Q: The target is an endoribonuclease L-PSP family protein from Betaproteobacteria.

Target sequence: MDILLPPGWVRPRGYSNGVAASGRTVCVSGMIGWDGQGKFHTADFAGQVRQALLNVVAVLAEADARPEHIVRMTWYVLDKKEYVAAYKQIGAAYRDIIGSHFPAMTAVQVAGLIEDEARVEIEVTAIVPG

Starting binder sequence: ENYSDWFTPEEIAEIEEDAEKMLRKLNENGYDASAEYKENLIVYITIDGERERVFLPQIYFWFWGISDDYNVDLDD

A: The complexes discussed here are computer models, and every binding outcome is a prediction drawn from them rather than a measurement.

Q: Does W6Q raise, lower or preserve binding to the target?

A: It is predicted to preserve it. Trp6, in a binder loop, lies against the target's Lys80, Lys81 and Val84, whereas the smaller, polar glutamine reaches only Lys81. The binder's Tyr60 also loses touch with target Tyr87. However, binder residues Glu1 and Tyr3 settle against Lys81, Glu1 with a salt bridge, which may compensate. The parent sequence keeps Trp6.

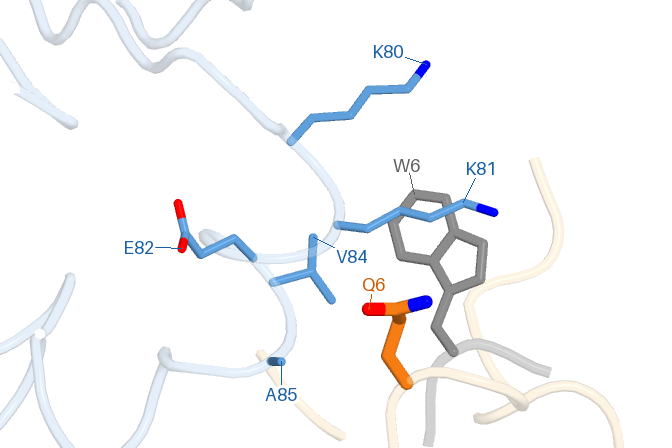
W6Q near target Lys80, Lys81 and Val84, with the old side chain in gray, the new one in orange and target residues in blue. Here and below, any dashes link polar atoms that lie close in one sampled model; a bond that most other predictions lack is treated as absent in the text.

Q: Does D18Y reduce binding?

A: Yes, the prediction is that it does. Asp18, in the binder's first helix, forms a salt bridge with target Lys88. Tyrosine has no charge to offer and finds no lasting contact, and the hydrogen bond from binder Gln58 to target Tyr87 disappears too. The lost charge pair is the likeliest cause, and Asp18 stays.

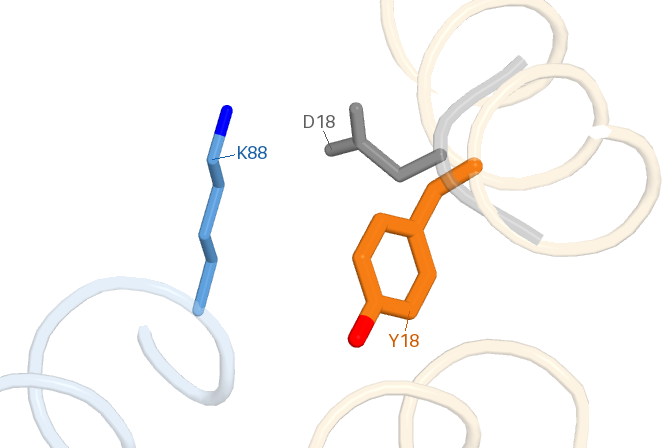
D18Y beside target Lys88.

Q: Does the Q58E variant bind less or more avidly than the parent sequence?

A: About equally avidly, in the model. Gln58, in the binder's second helix, both rests against target Tyr87 and hydrogen-bonds to it. Glutamate, similar in shape but charged, keeps the packing without the bond, which suggests the bond adds little. The change is not adopted.

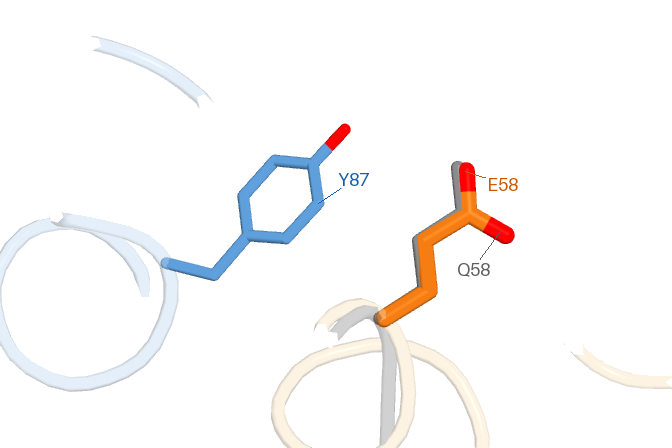
Q58E beside target Tyr87.

Q: Does I66V improve binding?

A: No, it is predicted to be roughly neutral. Ile66, also in the second helix, leans on Arg13 in a target loop. Valine is one carbon smaller and still reaches that arginine, so the extra carbon seems dispensable. The parent sequence is unchanged.

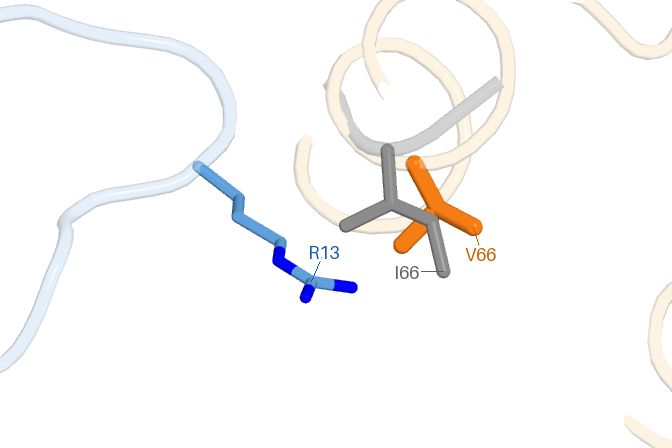
I66V next to target Arg13.

Q: Would the Q58K variant bind better or worse than the parent sequence?

A: Neither; it is expected to bind about the same. Lysine packs against target Tyr87 without glutamine's hydrogen bond. Elsewhere, binder Asp69 loses its salt bridge to target Arg13, and binder Asp75 stops packing against target Arg95, at no evident cost. Position 58 thus accepts either charge, and Gln58 remains.

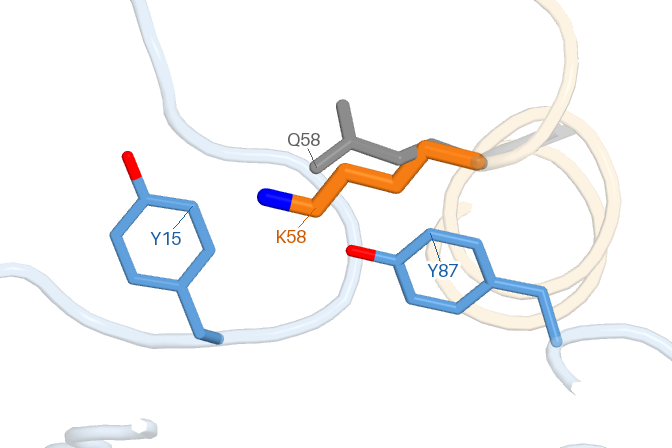
Q58K with target Tyr15 and Tyr87.

Q: Would Q58M make the binder better?

A: Probably not; predicted binding looks unchanged. Methionine also lies against target Tyr87 and gives up the hydrogen bond. Acidic, basic and nonpolar replacements all fare alike, so a fairly long side chain touching the ring appears sufficient. Methionine is not carried forward.

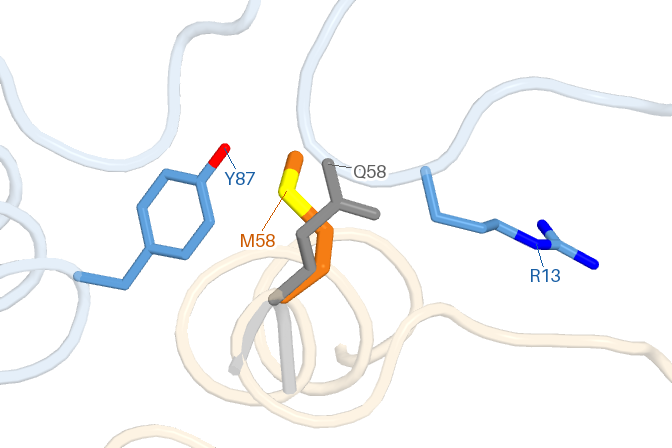
Q58M with target Arg13 and Tyr87.

Q: Does P57G raise, lower or preserve binding?

A: It lowers predicted binding sharply. Pro57, in the binder's second helix, nestles against Val84 and Tyr87 on a target helix. With glycine, the model cannot place the binder reliably, so there are no new contacts to interpret. Glycine removes both a nonpolar ring and a restraint on the backbone, and either loss could matter. Pro57 stays.

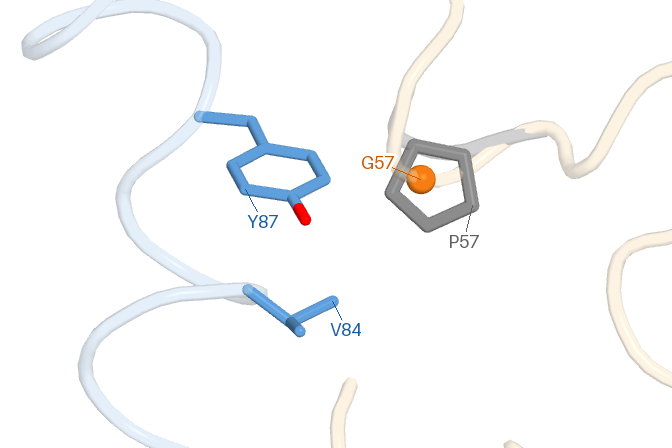
P57G by target Val84 and Tyr87.

Q: Does E1S reduce binding?

A: No, binding holds in the prediction. Glu1, at the binder's N-terminus, pairs with target Lys80, while the short, neutral serine makes no consistent contact. A salt bridge at a chain end is often mobile and exposed to water, which could explain why it is not missed. The parent sequence retains Glu1.

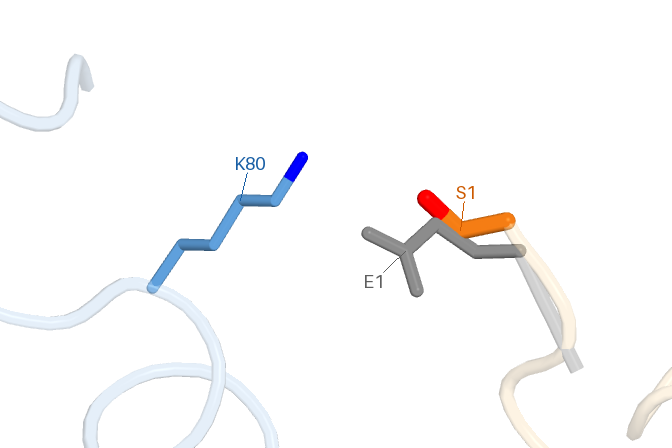
E1S near target Lys80.

Q: Is the P57M variant a less or more avid binder than the parent sequence?

A: Less avid, according to the model. Methionine still touches target Val84 and Tyr87, but its neighbors in the binder suffer: Tyr60 loses Tyr87, and Phe61 loses Tyr87 and Ile90. Proline's compact, rigid shape may be what lets those aromatic residues seat properly. The change is dropped.

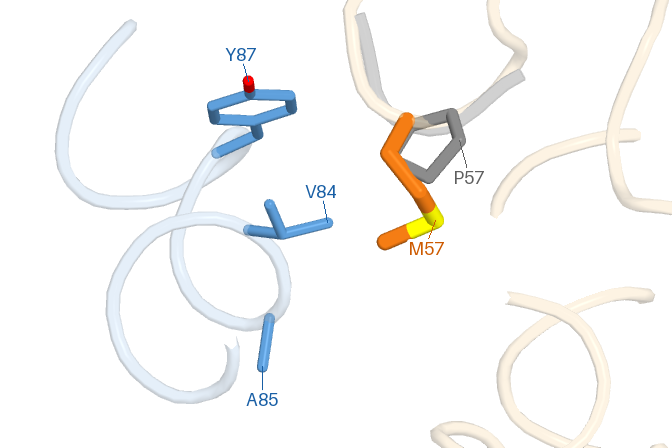
P57M among target Val84, Ala85 and Tyr87.

Q: Does D68A improve binding?

A: Yes, it is predicted to. Asp68, in the binder's second helix, has no stable partner on the target. Alanine packs against Phe102 in a target loop, and binder Trp64 gains a hydrogen bond to the backbone of target Gly99. A methyl group plausibly suits the phenyl ring better than a carboxylate does, and alanine also favors helices. This variant becomes the parent sequence.

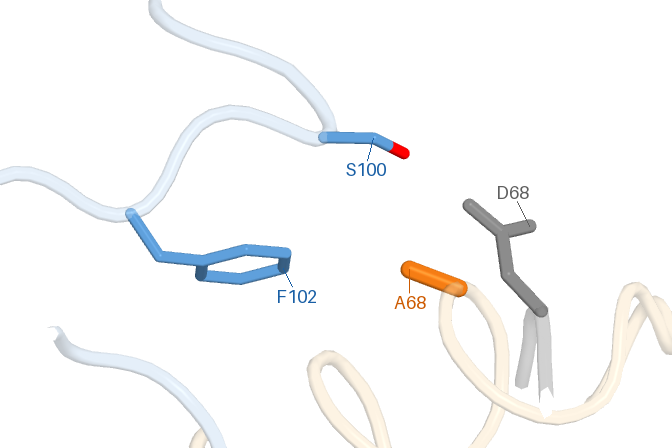
D68A near target Ser100 and Phe102.

Q: Would the D75F variant bind better or worse than the parent sequence?

A: Far better, by prediction. Asp75, in the loop near the binder's C-terminus, forms a salt bridge with target Arg95, and phenylalanine trades that for packing against the same residue. An aromatic face can cover an arginine's carbon chain or attract its flat, charged tip, at less cost in shed water than aspartate pays. That may explain the gain. The parent sequence now carries D68A+D75F.

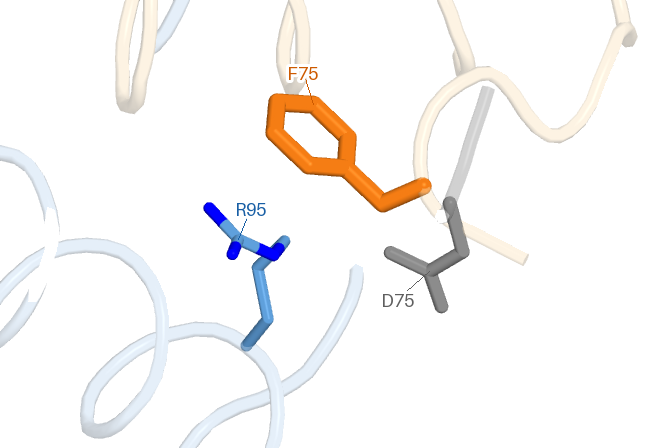
D75F beside target Arg95.

Q: Would G65T make the binder better?

A: Probably not; predicted binding looks worse. Gly65, in the binder's second helix, only grazes target Arg13, Gly14 and Phe102. Threonine packs against Arg13 and Phe102 and hydrogen-bonds to the Gly14 backbone, while binder Glu1 picks up a salt bridge with target Lys80. But the binder loses Ala68's contact with Phe102, Phe55's with Tyr87 and Tyr3's hydrogen bond to Lys80. A branched side chain may crowd this spot and shift the binder. Gly65 is kept.

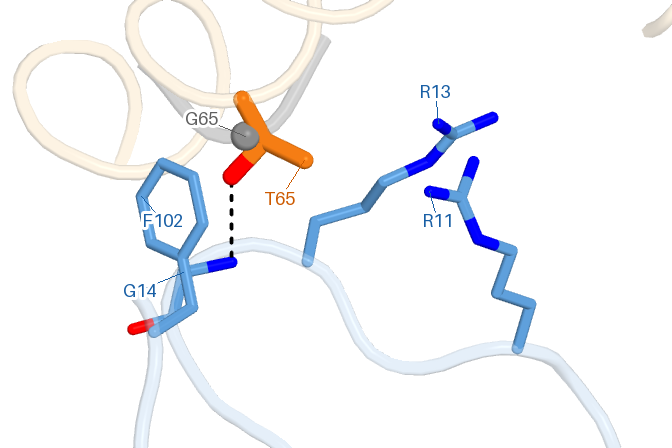
G65T among target Arg11, Arg13, Gly14 and Phe102.

Q: Does Y70F raise, lower or preserve binding?

A: The model says it preserves it. Position 70, in the binder's second helix, just brushes target Arg13 with or without the hydroxyl. The salt bridge from binder Glu52 to Arg13 drops out with no apparent penalty. Tyr70 seems peripheral, and it is left in place.

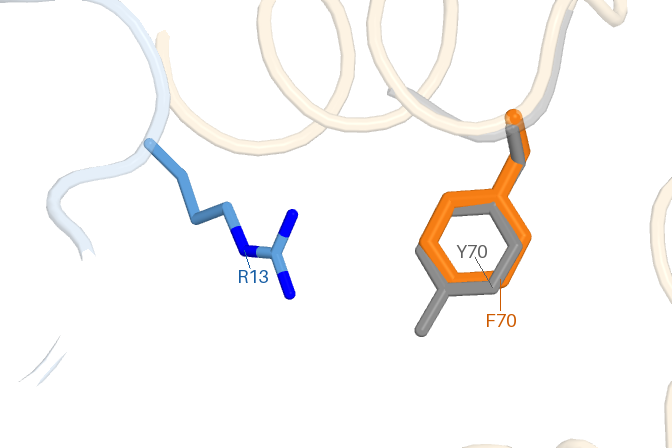
Y70F near target Arg13.

Q: Does F7Y reduce binding?

A: Yes, it is expected to. Phe7, in the binder's N-terminal loop, covers target Val84 and Ala85. Tyrosine keeps that packing and adds a hydrogen bond to the Val84 backbone, and binder Glu1 gains a salt bridge to target Lys80. These contacts do not explain the decline, though a hydroxyl may be costly to bury on a nonpolar patch. The parent sequence keeps Phe7.

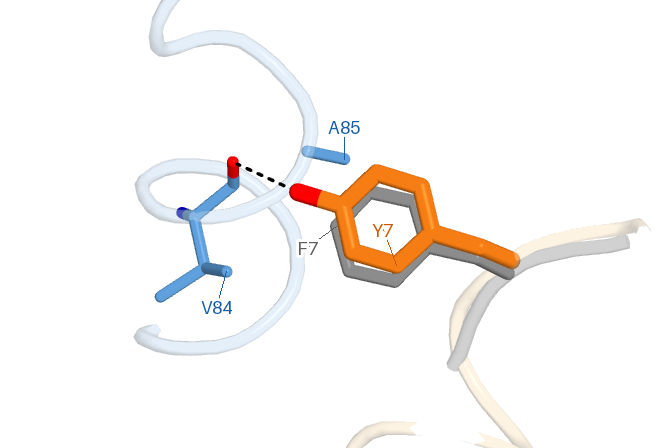
F7Y against target Val84 and Ala85.

Q: Does the F75Q variant bind less or more avidly than the parent sequence?

A: Less avidly, the prediction says. Glutamine packs against target Arg95, as phenylalanine does, and adds a hydrogen bond to it. Both aspartate and glutamine therefore trail phenylalanine despite their polar interactions, suggesting that a broad nonpolar face is what counts here. Phe75 stays.

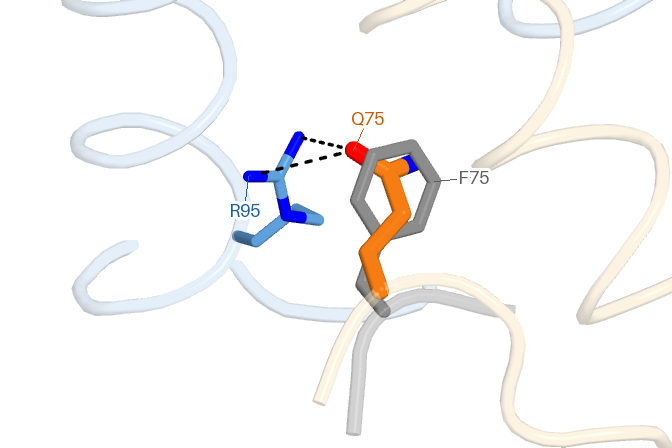
F75Q next to target Arg95.

Q: Does Y3F improve binding?

A: No, the computed effect is roughly neutral. Tyr3, in the binder's N-terminal loop, rests on target Lys80 and hydrogen-bonds to it. Without the hydroxyl, the ring keeps no regular contact, but binder Glu1 forms a salt bridge with that lysine. The two may be interchangeable partners for Lys80. The change is not taken up.

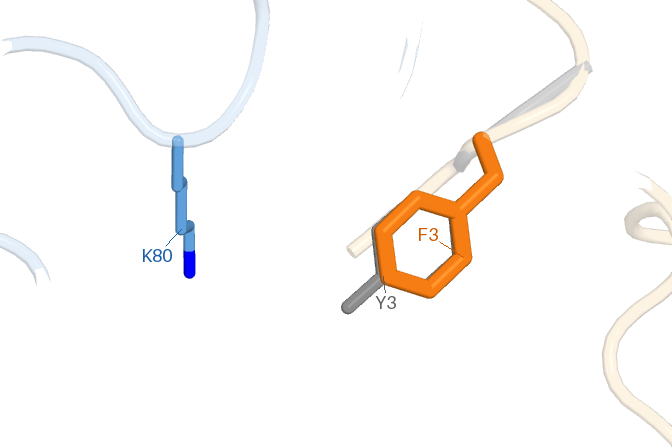
Y3F near target Lys80.

Q: Would the Y60H variant bind better or worse than the parent sequence?

A: Much worse, in the prediction. Tyr60, in the binder's second helix, packs against target Tyr87 and Lys88, and its backbone hydrogen-bonds to target Arg95. Histidine retains only the Lys88 contact. Its smaller, more polar ring probably fills the space poorly and may leave the helix less well seated, which would account for losing a backbone bond. Tyr60 is retained.

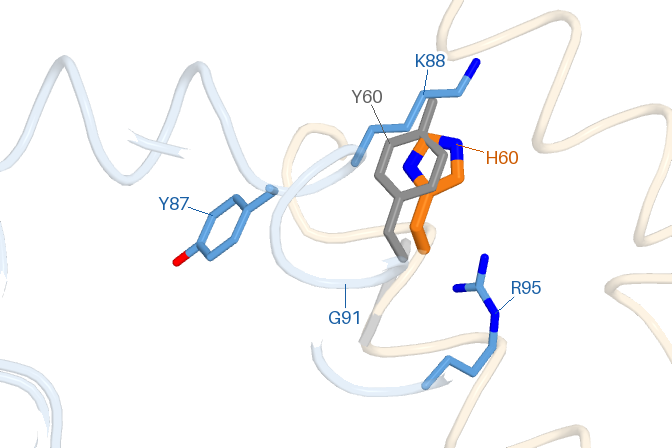
Y60H with target Tyr87, Lys88, Gly91 and Arg95.

Q: Would F7L make the binder better?

A: Probably not; modeled binding looks unchanged. Leucine holds on to target Ala85 but not Val84. Elsewhere, target Lys80 swaps its hydrogen bond with binder Tyr3 for a salt bridge with Glu1, and binder Glu52 lets go of target Arg13. Since leucine is tolerated and tyrosine is not, being nonpolar seems to matter more here than being aromatic. Phe7 remains.

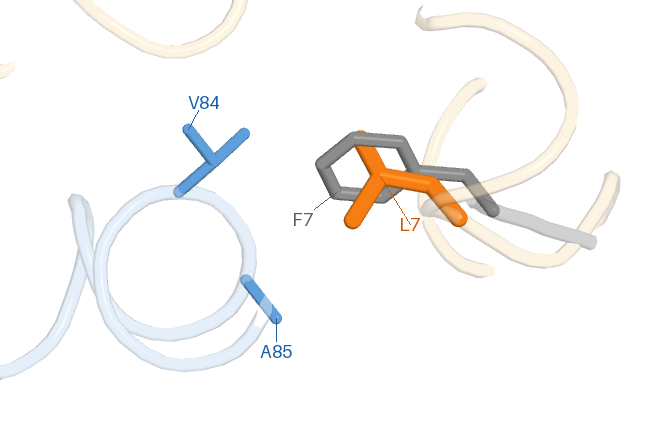
F7L beside target Val84 and Ala85.

Q: Does P57V raise, lower or preserve binding?

A: It is predicted to lower it greatly. Valine keeps proline's contact with target Val84 but misses Tyr87. Binder Phe55 comes away from both, and Tyr3 loses its hydrogen bond to target Lys80; a new contact between binder Trp64 and target Gly91 does not make up for this. Glycine, methionine and valine all fall short, pointing to proline's particular shape and backbone constraint rather than hydrophobicity alone. Pro57 stays.

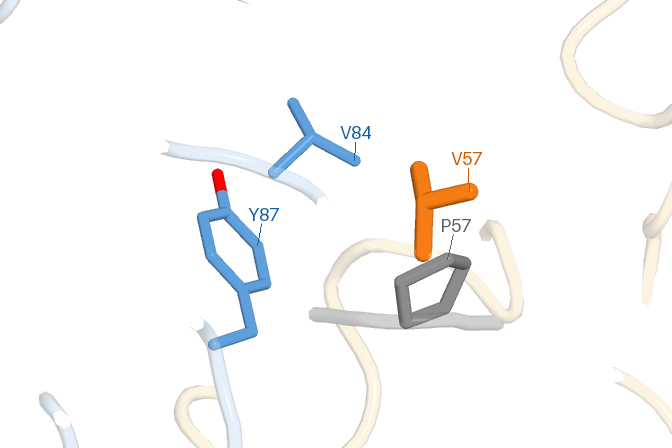
P57V against target Val84 and Tyr87.

Q: Which design is best overall?

A: The D68A+D75F variant, which is predicted to bind far better than the starting binder and has a confidently modeled interface.

Final sequence: ENYSDWFTPEEIAEIEEDAEKMLRKLNENGYDASAEYKENLIVYITIDGERERVFLPQIYFWFWGISADYNVDLFD

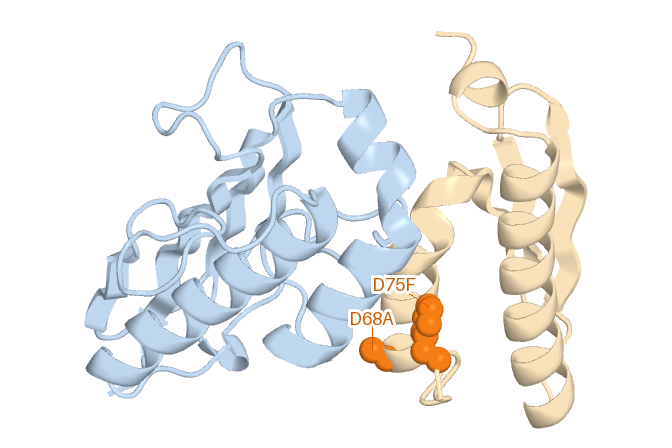
The whole final complex, with the target in pale blue, the binder in pale orange and the side chains changed by D68A+D75F as orange spheres.

Q: What does this target want from a binder?

A: The predictions favor a snug, largely nonpolar fit along the target helix running from Val84 to Arg95. On the binder, that means proline at 57 against Val84 and Tyr87, tyrosine at 60 against Tyr87 and Lys88, and phenylalanine or leucine at 7 near Ala85. Phe55, Phe61 and Trp64 also make close contacts, though no variant tests them.

Around that core, the models prefer an aromatic ring at 75 for target Arg95, a small nonpolar residue at 68 for target Phe102, glycine at 65 and an acid at 18 for target Lys88. Binder positions 1, 3, 6, 58, 66 and 70 tolerate the changes tried.

The predictions argue against replacing Pro57, putting histidine at 60, adding bulk at 65, removing the charge at 18, or placing polar groups at 7, 68 or 75. An extra hydrogen bond is not enough by itself: the variants that add one at 7, 65 or 75 are all predicted to bind worse than their parent sequence.